# Mutational analysis of a minibinder designed against a fern ferredoxin

A lone arginine stands out in the otherwise acidic patch targeted here on ferredoxin, an iron–sulfur electron carrier, from the fern family Pteridaceae. Every structure and outcome below was computed, and no affinity was measured.

Target sequence: MATLAINSIALKPMCEKNVCSFTSPGTCAAQQLSFTTSGLILGPRRSVITNASYTVKLLMPGGEEQTFEALDDEYILDTAEERGLELPSSCRSGACSACCAKLLEGEVDQSDGSFLTDAQIKDGYVLTCVAYPLTNVVLKTHLGDEVK

Starting binder sequence: GEEEKEEIIKEIEEIIKKLREIIKDYKDDEEAKRLRKEIYKLIDKIENYTDDRKIRRISRQLRRVAKKYDKKDFFRILMLLEKLLKVIKELQ

This is the structural model for those sequences.
């Protein structure tokens, strides 16, 4: 059976002679075939690596928990509002404490904010209106009165 | 280049000035709507000028806030524009 025409799409000619057909050639090839008949080699675009996405978990008054995904280049408050959540806010520019929360897990970048002192930031306080997630985070919200 | 960078800086400064006047004497008029369009055009120009990660983050936030264009967010737009100006001046 001459199957050479099929190989024209698999110009993986490089290092195949070495080790490619050894362990489990059928398992991954089958899934690859269904995914990328002729567009397979395109592979996933590198666009997915330009912005990281993190899980944000909010612990709200009354024990309510809300979880959503947030991009590392969007403020946590804004992402929550896009998901339909209503969080306290006032200035929305990092100059007041209305949107304040406390970081229980993870890290944020809130360098755009000006209200919190270095000590308050070290204690874990976060202004969600100017905070970007740097990791998956857990925040206790509605704490604006704690940092006045 | 340098010439395009200076043009963008001047444009940001003009938008900041207009926004401060709108905040000071708030009005729902055509000037505010025109400024929204100017902000969108600025963002497009900046994104074509550079791929800097910090600038892309600020531009995305500006686009989001300009989409809603709520007067409650005008101080946020001002803060973002001032940050954008600072970061662009530091390019190169």
């Amino acid at each position: 059976m001459a199957t050479l025409a099929i190989n024209s799409i698999a110009l993986k000619p490089m290092c195949e002679k070495n080790v490619c057909s050894f362990t489990s050639p059928g398992t991954c090839a089958a899934q690859q075939l269904s995914f990328t008949t002729s567009g397979l080699i395109l592979g996933p675009r590198r666009s997915v690596i330009t912005n990281a996405s993190y899980t944000v978990k909010l612990l709200m008054p009354g024990g309510e928990e809300q979880t959503f995904e947030a991009l590392d280049d969007e403020y946590i408050l804004d992402t929550a509002e896009e998901r339909g959540l209503e969080l306290p806010s006032s200035c929305r520019s990092g100059a007041c404490s209305a949107c304040c929360a406390k970081l229980l897990e993870g890290e944020v970048d809130q360098s755009d904010g000006s209200f919190l002192t270095d000590a308050q930031i070290k204690d874990g306080y976060v202004l969600t209106c100017v905070a970007y997630p740097l990791t998956n985070v857990v925040l206790k919200t509605h704490l604006g009165d704690e940092v006045k | 280049g340098e010439e395009e960078k200076e043009e963008i800086i001047k444009e940001i400064e003009e938008i900041i000035k207009k926004l401060r006047e709108i905040i000071k004497d708030y009005k729902d008029d055509e000037e505010a709507k025109r400024l929204r369009k100017e902000i969108y055009k600025l963002i497009d120009k900046i994104e074509n000028y550079t791929d800097d990660r910090k600038i892309r983050r600020i531009s995305r936030q500006l686009r989001r806030v300009a989409k809603k264009y709520d007067k409650k967010d005008f101080f946020r737009i001002l803060m973002l524009l001032e940050k954008l100006l600072k970061v662009i001046k530091e390019l190169q």

The 92-residue helical binder met the target mainly through its third and fourth helices. Helix 3 faced the loop carrying target D72, D73 and Y75, while helix 4 lay against that arginine, target R92, and reached target D112. Each trial was built on and compared with the best design so far, called the current lead. Residues belong to the binder unless marked as the target's.

1. T50→R and R60→K were made together. T50, in a loop, had no steady target contact, and R60, in helix 3, formed a salt bridge with target D73. In the prediction, the pair seemed to enhance affinity, and the variant became the current lead. K60 kept the bridge, R50 found no steady partner, and R53 lost its bridge to target D72. These contacts did not explain the gain, although added positive charge may have suited the acidic surface.

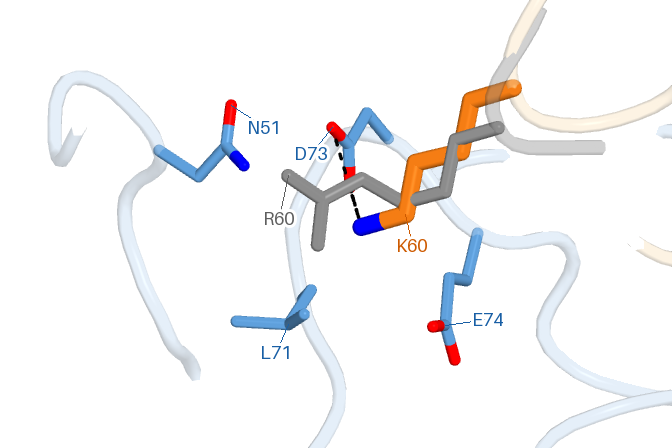
R60→K near target D73 and E74, with the old side chain in gray, the new one in orange and target residues in blue. Only one of the repeated predictions is pictured each time, with dashes for its possible hydrogen bonds; some don't hold up in repeat predictions, and the text doesn't count them.

2. K54→E and R57→K both altered helix 3. K54 made no lasting contact, whereas R57 bridged to target D109 and packed against target Y132. Carrying both, the binder was predicted to attach about as firmly as before, and the lead was retained. K57 reproduced both interactions and E54 stayed free of the target, while R64 and K83 gained bridges to target E74 and D112, respectively. Lysine apparently supplied enough charge and reach at position 57.

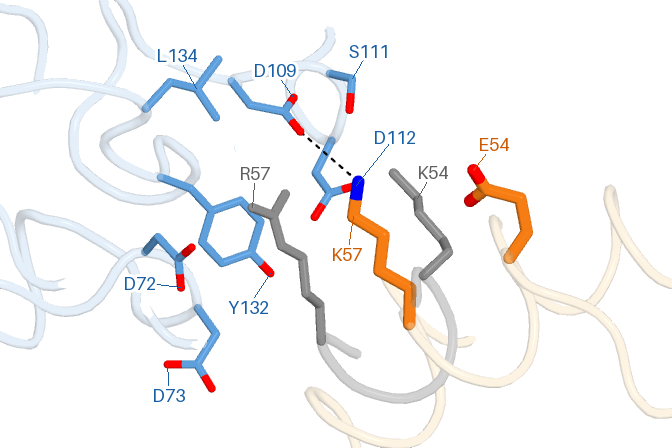
R57→K and K54→E, with target residues including D109 and Y132.

3. R64→I in helix 3 was combined with D73→E in helix 4. R64 had no persistent contact in the current lead, and binder D73 formed a salt bridge with target R92. With these mutations, the binder was expected to bind far worse, and both were dropped. The variant could not be placed reliably on the target. Isoleucine may have been ill-suited to the nearby carboxylates, or glutamate too long for the bridge, but the trial could not separate the two.

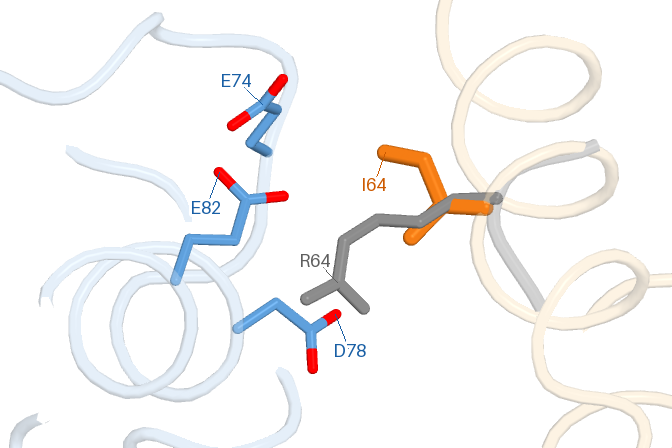
R64→I beside target E74, D78 and E82.

4. D29→E lengthened an acidic side chain in helix 2 that did not engage the target. The mutation seemed to leave predicted affinity intact and was not adopted. E29 made no contact either, as might be expected of a conservative change away from the interface.

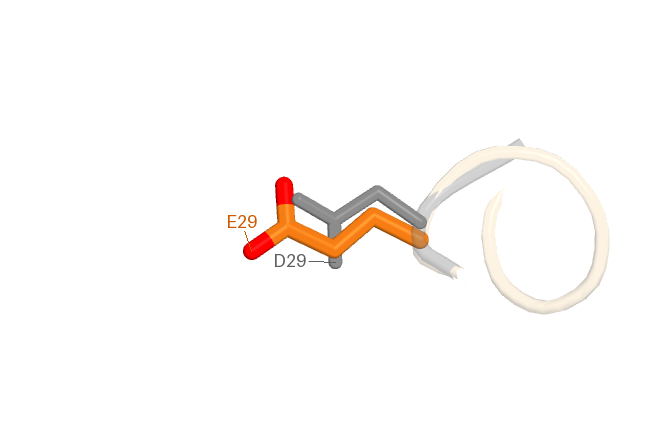
D29→E, with the old binder overlaid on the new pose and no target residue close enough to draw.

5. R76→Y replaced a helix 4 arginine that bridged to target D78, hydrogen-bonded to the backbone of target R92 and C129, and packed against target Y75 and R92, despite sharing the latter's charge. Carrying tyrosine, the binder was predicted to attach far less firmly, so the lead stood. No dependable pose emerged. Tyrosine probably could not replace a guanidinium group, which offers both positive charge and hydrogen-bond donors pointing in several directions.

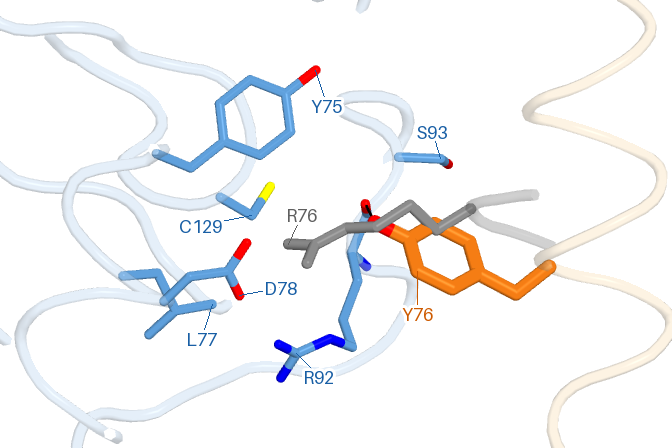
R76→Y among target Y75, D78, R92 and C129.

6. R76→F put a purely hydrophobic ring in place of the same arginine and its links to target D78, R92 and C129. The modelled binding was far worse, and the mutation was discarded. The pose was again uncertain. The similar results with and without a hydroxyl suggested that aromatic packing could not make up for the lost polar interactions.

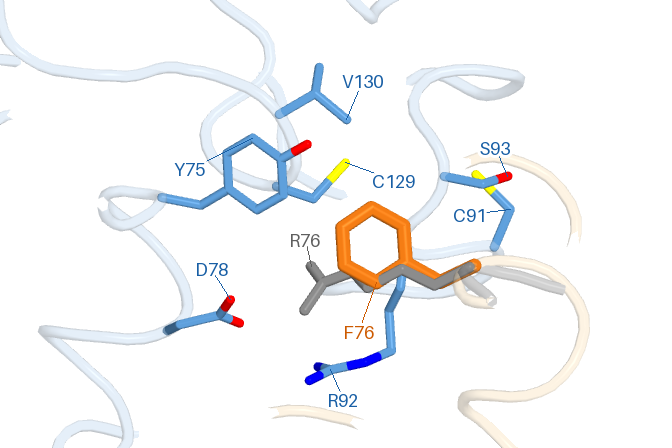
R76→F overlaid on the earlier design's pose, near target Y75, D78, R92 and C129.

7. L80→I changed a helix 4 leucine that only grazed target Y75. It seemed to diminish predicted affinity sharply and was not kept. No reliable complex was obtained, a larger effect than so slight a contact could explain. Isoleucine branches close to the backbone and may have disturbed the helix or its packing next to R76.

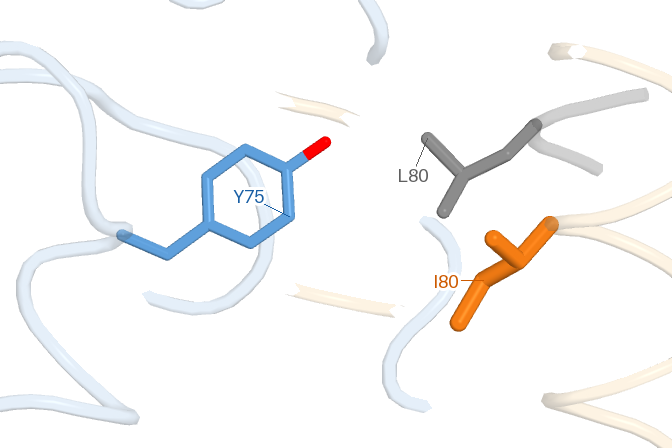
L80→I next to target Y75.

8. D73→E was paired with M79→L, both in helix 4. Binder D73 bridged to target R92, and M79 rested on target S93 and D112. Carrying the pair, the binder was expected to attach much less firmly, and the lead was unchanged. Its placement on the target was unresolved. The glutamate shared with trial 3 was a plausible cause, but it was never tested alone, and leucine may also have fitted less well than the longer, flexible methionine.

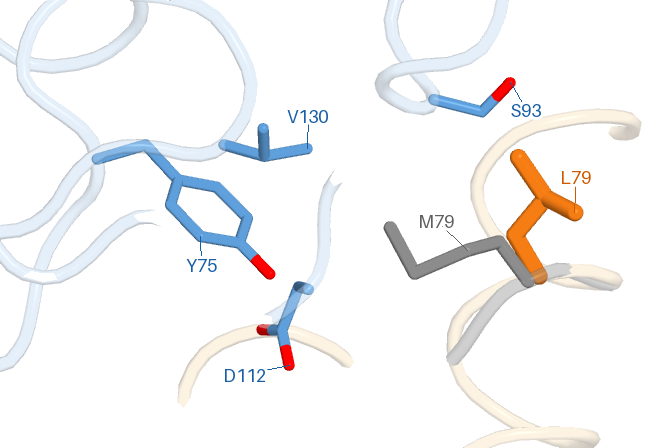
M79→L overlaid on the earlier design's pose, with target Y75, S93, D112 and V130.

9. Q61→R altered a helix 3 glutamine that hydrogen-bonded to the backbone of target D73 and packed against target Y75 and Y132. With arginine there, the binder was predicted to bind worse, and the mutation was set aside. The model gave no trustworthy pose. Although its charge complemented the target overall, arginine was probably too large for the space by the tyrosines.

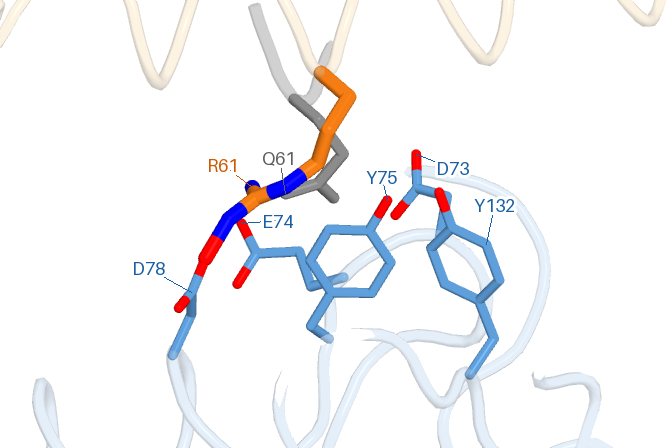
Q61→R near target D73, Y75 and Y132.

10. Q61→N shortened the same glutamine, which lay against target D73, Y75 and Y132, by one methylene group. This seemed to enhance predicted affinity, and the variant became the current lead. N61 still packed against target Y75 but now hydrogen-bonded to target Y132 instead of the target D73 backbone. Together with trial 9, this suggested that the position suited a compact, neutral amide.

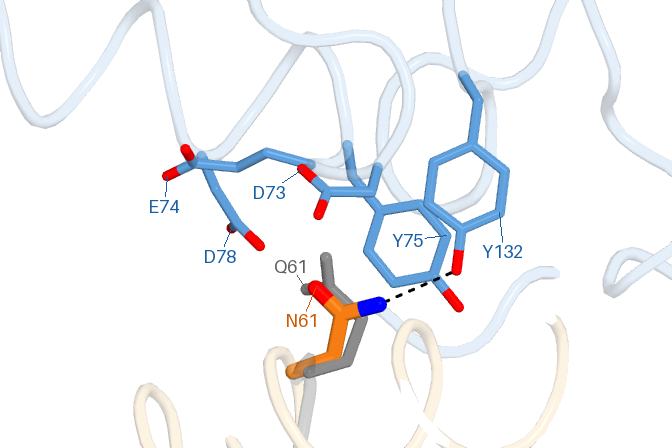
Q61→N with target D73, Y75 and Y132.

11. K72→T and K83→N removed positive charges from helix 4. K72 lay against the like-charged target R92, and K83 packed against and bridged to target D112. Carrying both mutations, the binder was predicted to attach with about equal firmness, and neither was retained. T72 made no steady contact, and N83 touched target D112 without a bridge. Elsewhere, R56 met target I49, L80 packed against target Y75 and N61 bonded to the target D73 backbone, while R64 left target E74. Relief of repulsion may have offset the lost bridge.

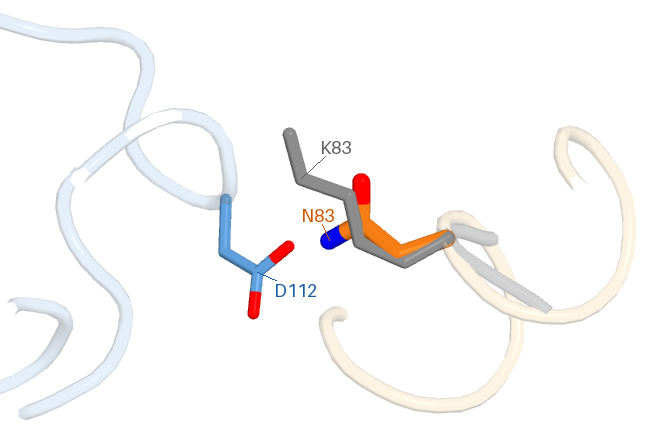
K83→N by target D112, with the old binder overlaid on the new pose.

12. E3→M in helix 1 accompanied R64→K. E3 made no target contact, while R64 in this lead packed against target E74 and D78 and bridged to the latter. The binder was expected to bind better with this pair, which was carried into the current lead. K64 bridged to target E82 instead, R76 gained packing against target Y75, and M3 remained off the interface. Lysine may have left target D78 more available to R76, though a contribution from removing the charge of E3 could not be excluded.

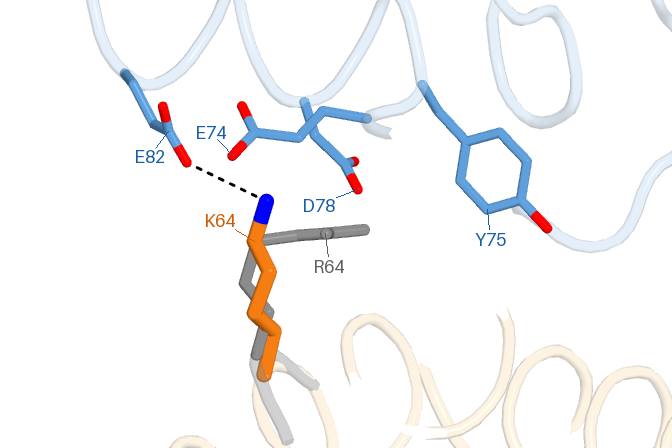
R64→K with target E74, Y75, D78 and E82.

13. K83→R exchanged one basic residue for another where the lysine now only packed against target D112. Predicted affinity seemed essentially intact, and the lead kept its lysine. R83 added a salt bridge to target D112, and K72 lost contact with target R92. As in trial 11, a bridge at this position appeared to matter little, perhaps because it was exposed to water.

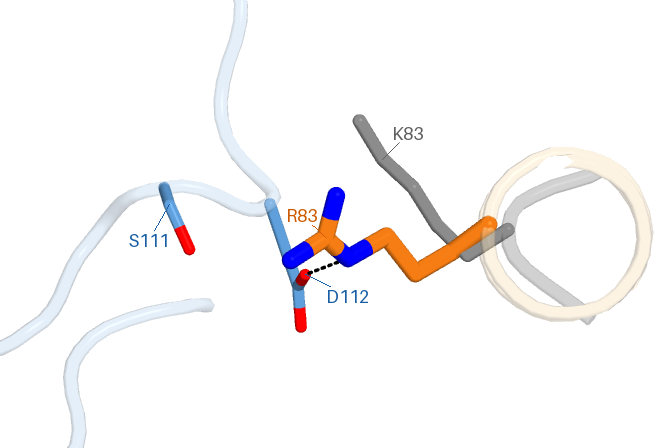
K83→R beside target S111 and D112.

14. N48→D introduced a negative charge at a helix 2 position with no steady target contact. Carrying it, the binder was predicted to attach more firmly, and the variant became the current lead. D48 did not reach the target either, but R57 gained a hydrogen bond to the backbone of target D72. The benefit was presumably indirect, possibly through a small adjustment of the adjoining loop and helix 3.

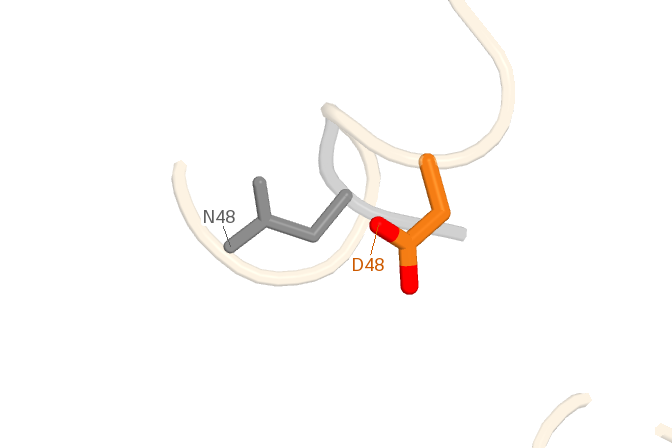
N48→D, with no target residue close enough to draw.

15. D73→Y replaced the binder aspartate that bridged to target R92. With tyrosine, the binder was expected to bind about equally well, and the mutation was not taken forward. Y73 packed against target R92, and R76 no longer sat as close to that like charge. An aromatic ring can lie favorably against arginine, which may have compensated for the bridge. Side-chain size alone was therefore an unlikely explanation for the results with glutamate.

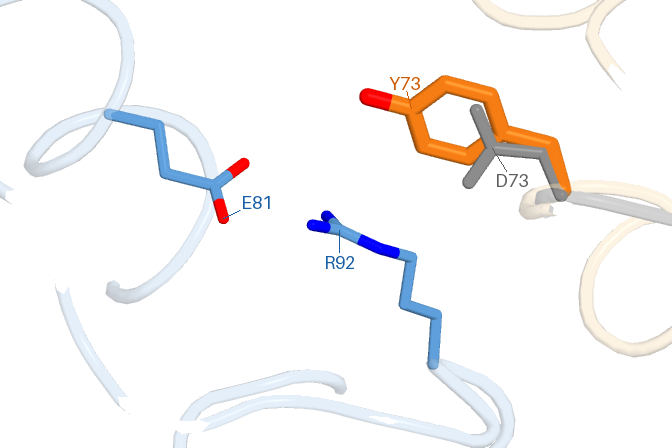
D73→Y near target E81 and R92, with the old binder overlaid on the new pose.

16. R50→T restored the starting residue in the loop, where R50 only brushed target I49. The reversion seemed to diminish predicted affinity greatly, so arginine was kept. T50 made no steady contact, and R57 lost its bond to the target D72 backbone. R50 may have helped to position helix 3, perhaps together with D48, or provided long-range attraction. This hinted that it had also contributed in trial 1, although the background differed.

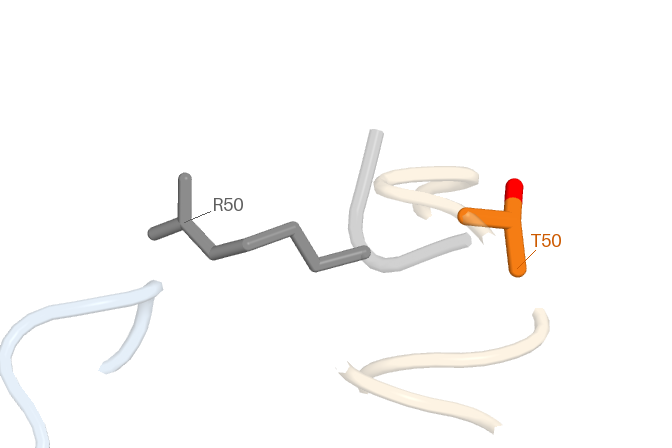
R50→T, with the old binder overlaid on the new pose and no target residue within drawing range.

17. R53→E in helix 3 was combined with R76→I. R53 made only glancing contact with target L134, whereas R76 retained its network with target Y75, D78, R92 and C129. Carrying both, the binder was predicted to attach far less firmly, and the variant was rejected. No convincing pose was found. Given trials 5 and 6, losing R76 was probably sufficient, but a new carboxylate facing an acidic target may have added to the cost.

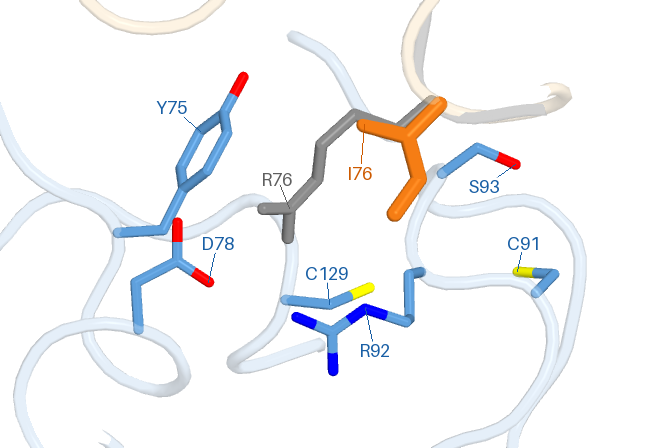
R76→I overlaid on the earlier design's pose, with target Y75, D78, R92 and C129.

18. R76→Y was repeated on the current lead, in which the arginine still engaged target Y75, D78, R92 and C129. The binder was again expected to bind far worse, and the lead stood. The complex could not be modelled with confidence. The mutations accumulated since trial 5 had apparently not relieved the dependence on R76.

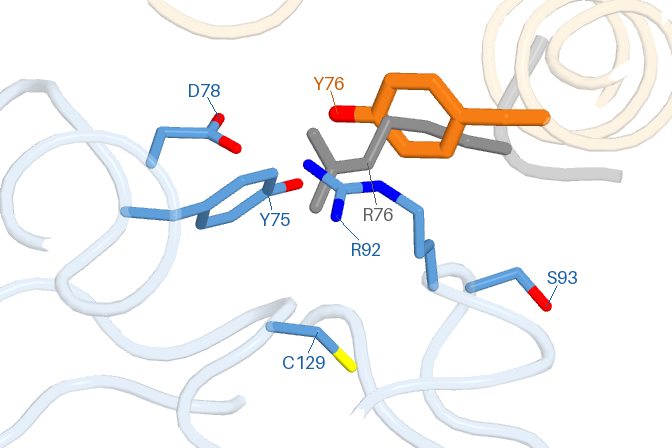
R76→Y with target Y75, D78, R92, S93 and C129.

The best design overall came from trial 14 and carried E3→M, N48→D, T50→R, R60→K, Q61→N and R64→K. Its interface was modelled with confidence, and it was predicted to bind far better than the starting design.

Final binder sequence: GEMEKEEIIKEIEEIIKKLREIIKDYKDDEEAKRLRKEIYKLIDKIEDYRDDRKIRRISKNLRKVAKKYDKKDFFRILMLLEKLLKVIKELQ

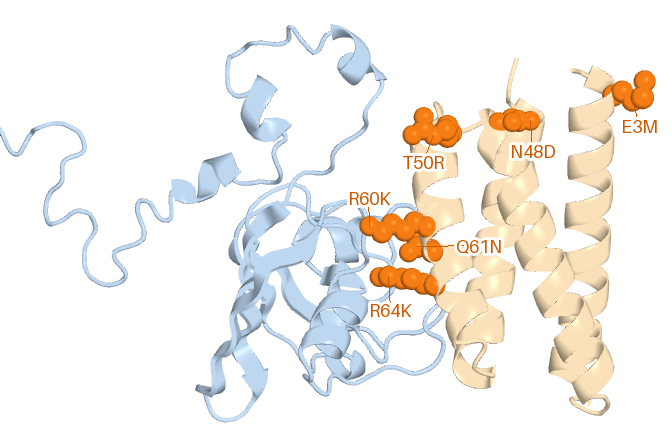
The final complex, with the target in pale blue, the binder in pale orange and side chains that differ from the start as orange spheres.

Above all, the predictions favored arginine at binder position 76, pairing with target D78 and bonding to the backbone of target R92 and C129. Along helix 3, they favored basic side chains facing the target's carboxylates: arginine or lysine at 57 for target D109, lysine at 60 for target D73 and E74, and lysine at 64 for target E74 and E82. Position 61 did best with a short amide against target Y75 and Y132. Aspartate or tyrosine at 73 could partner target R92, and position 83 was tolerant. Despite making little or no contact, R50, D48 and L80 were also preferred.

The predictions argued against aromatic residues at 76, arginine at 61, isoleucine at 80 and threonine at 50. Glutamate at 53 or 73, isoleucine at 64 or 76 and leucine at 79 also warranted caution, although each appeared only alongside another mutation.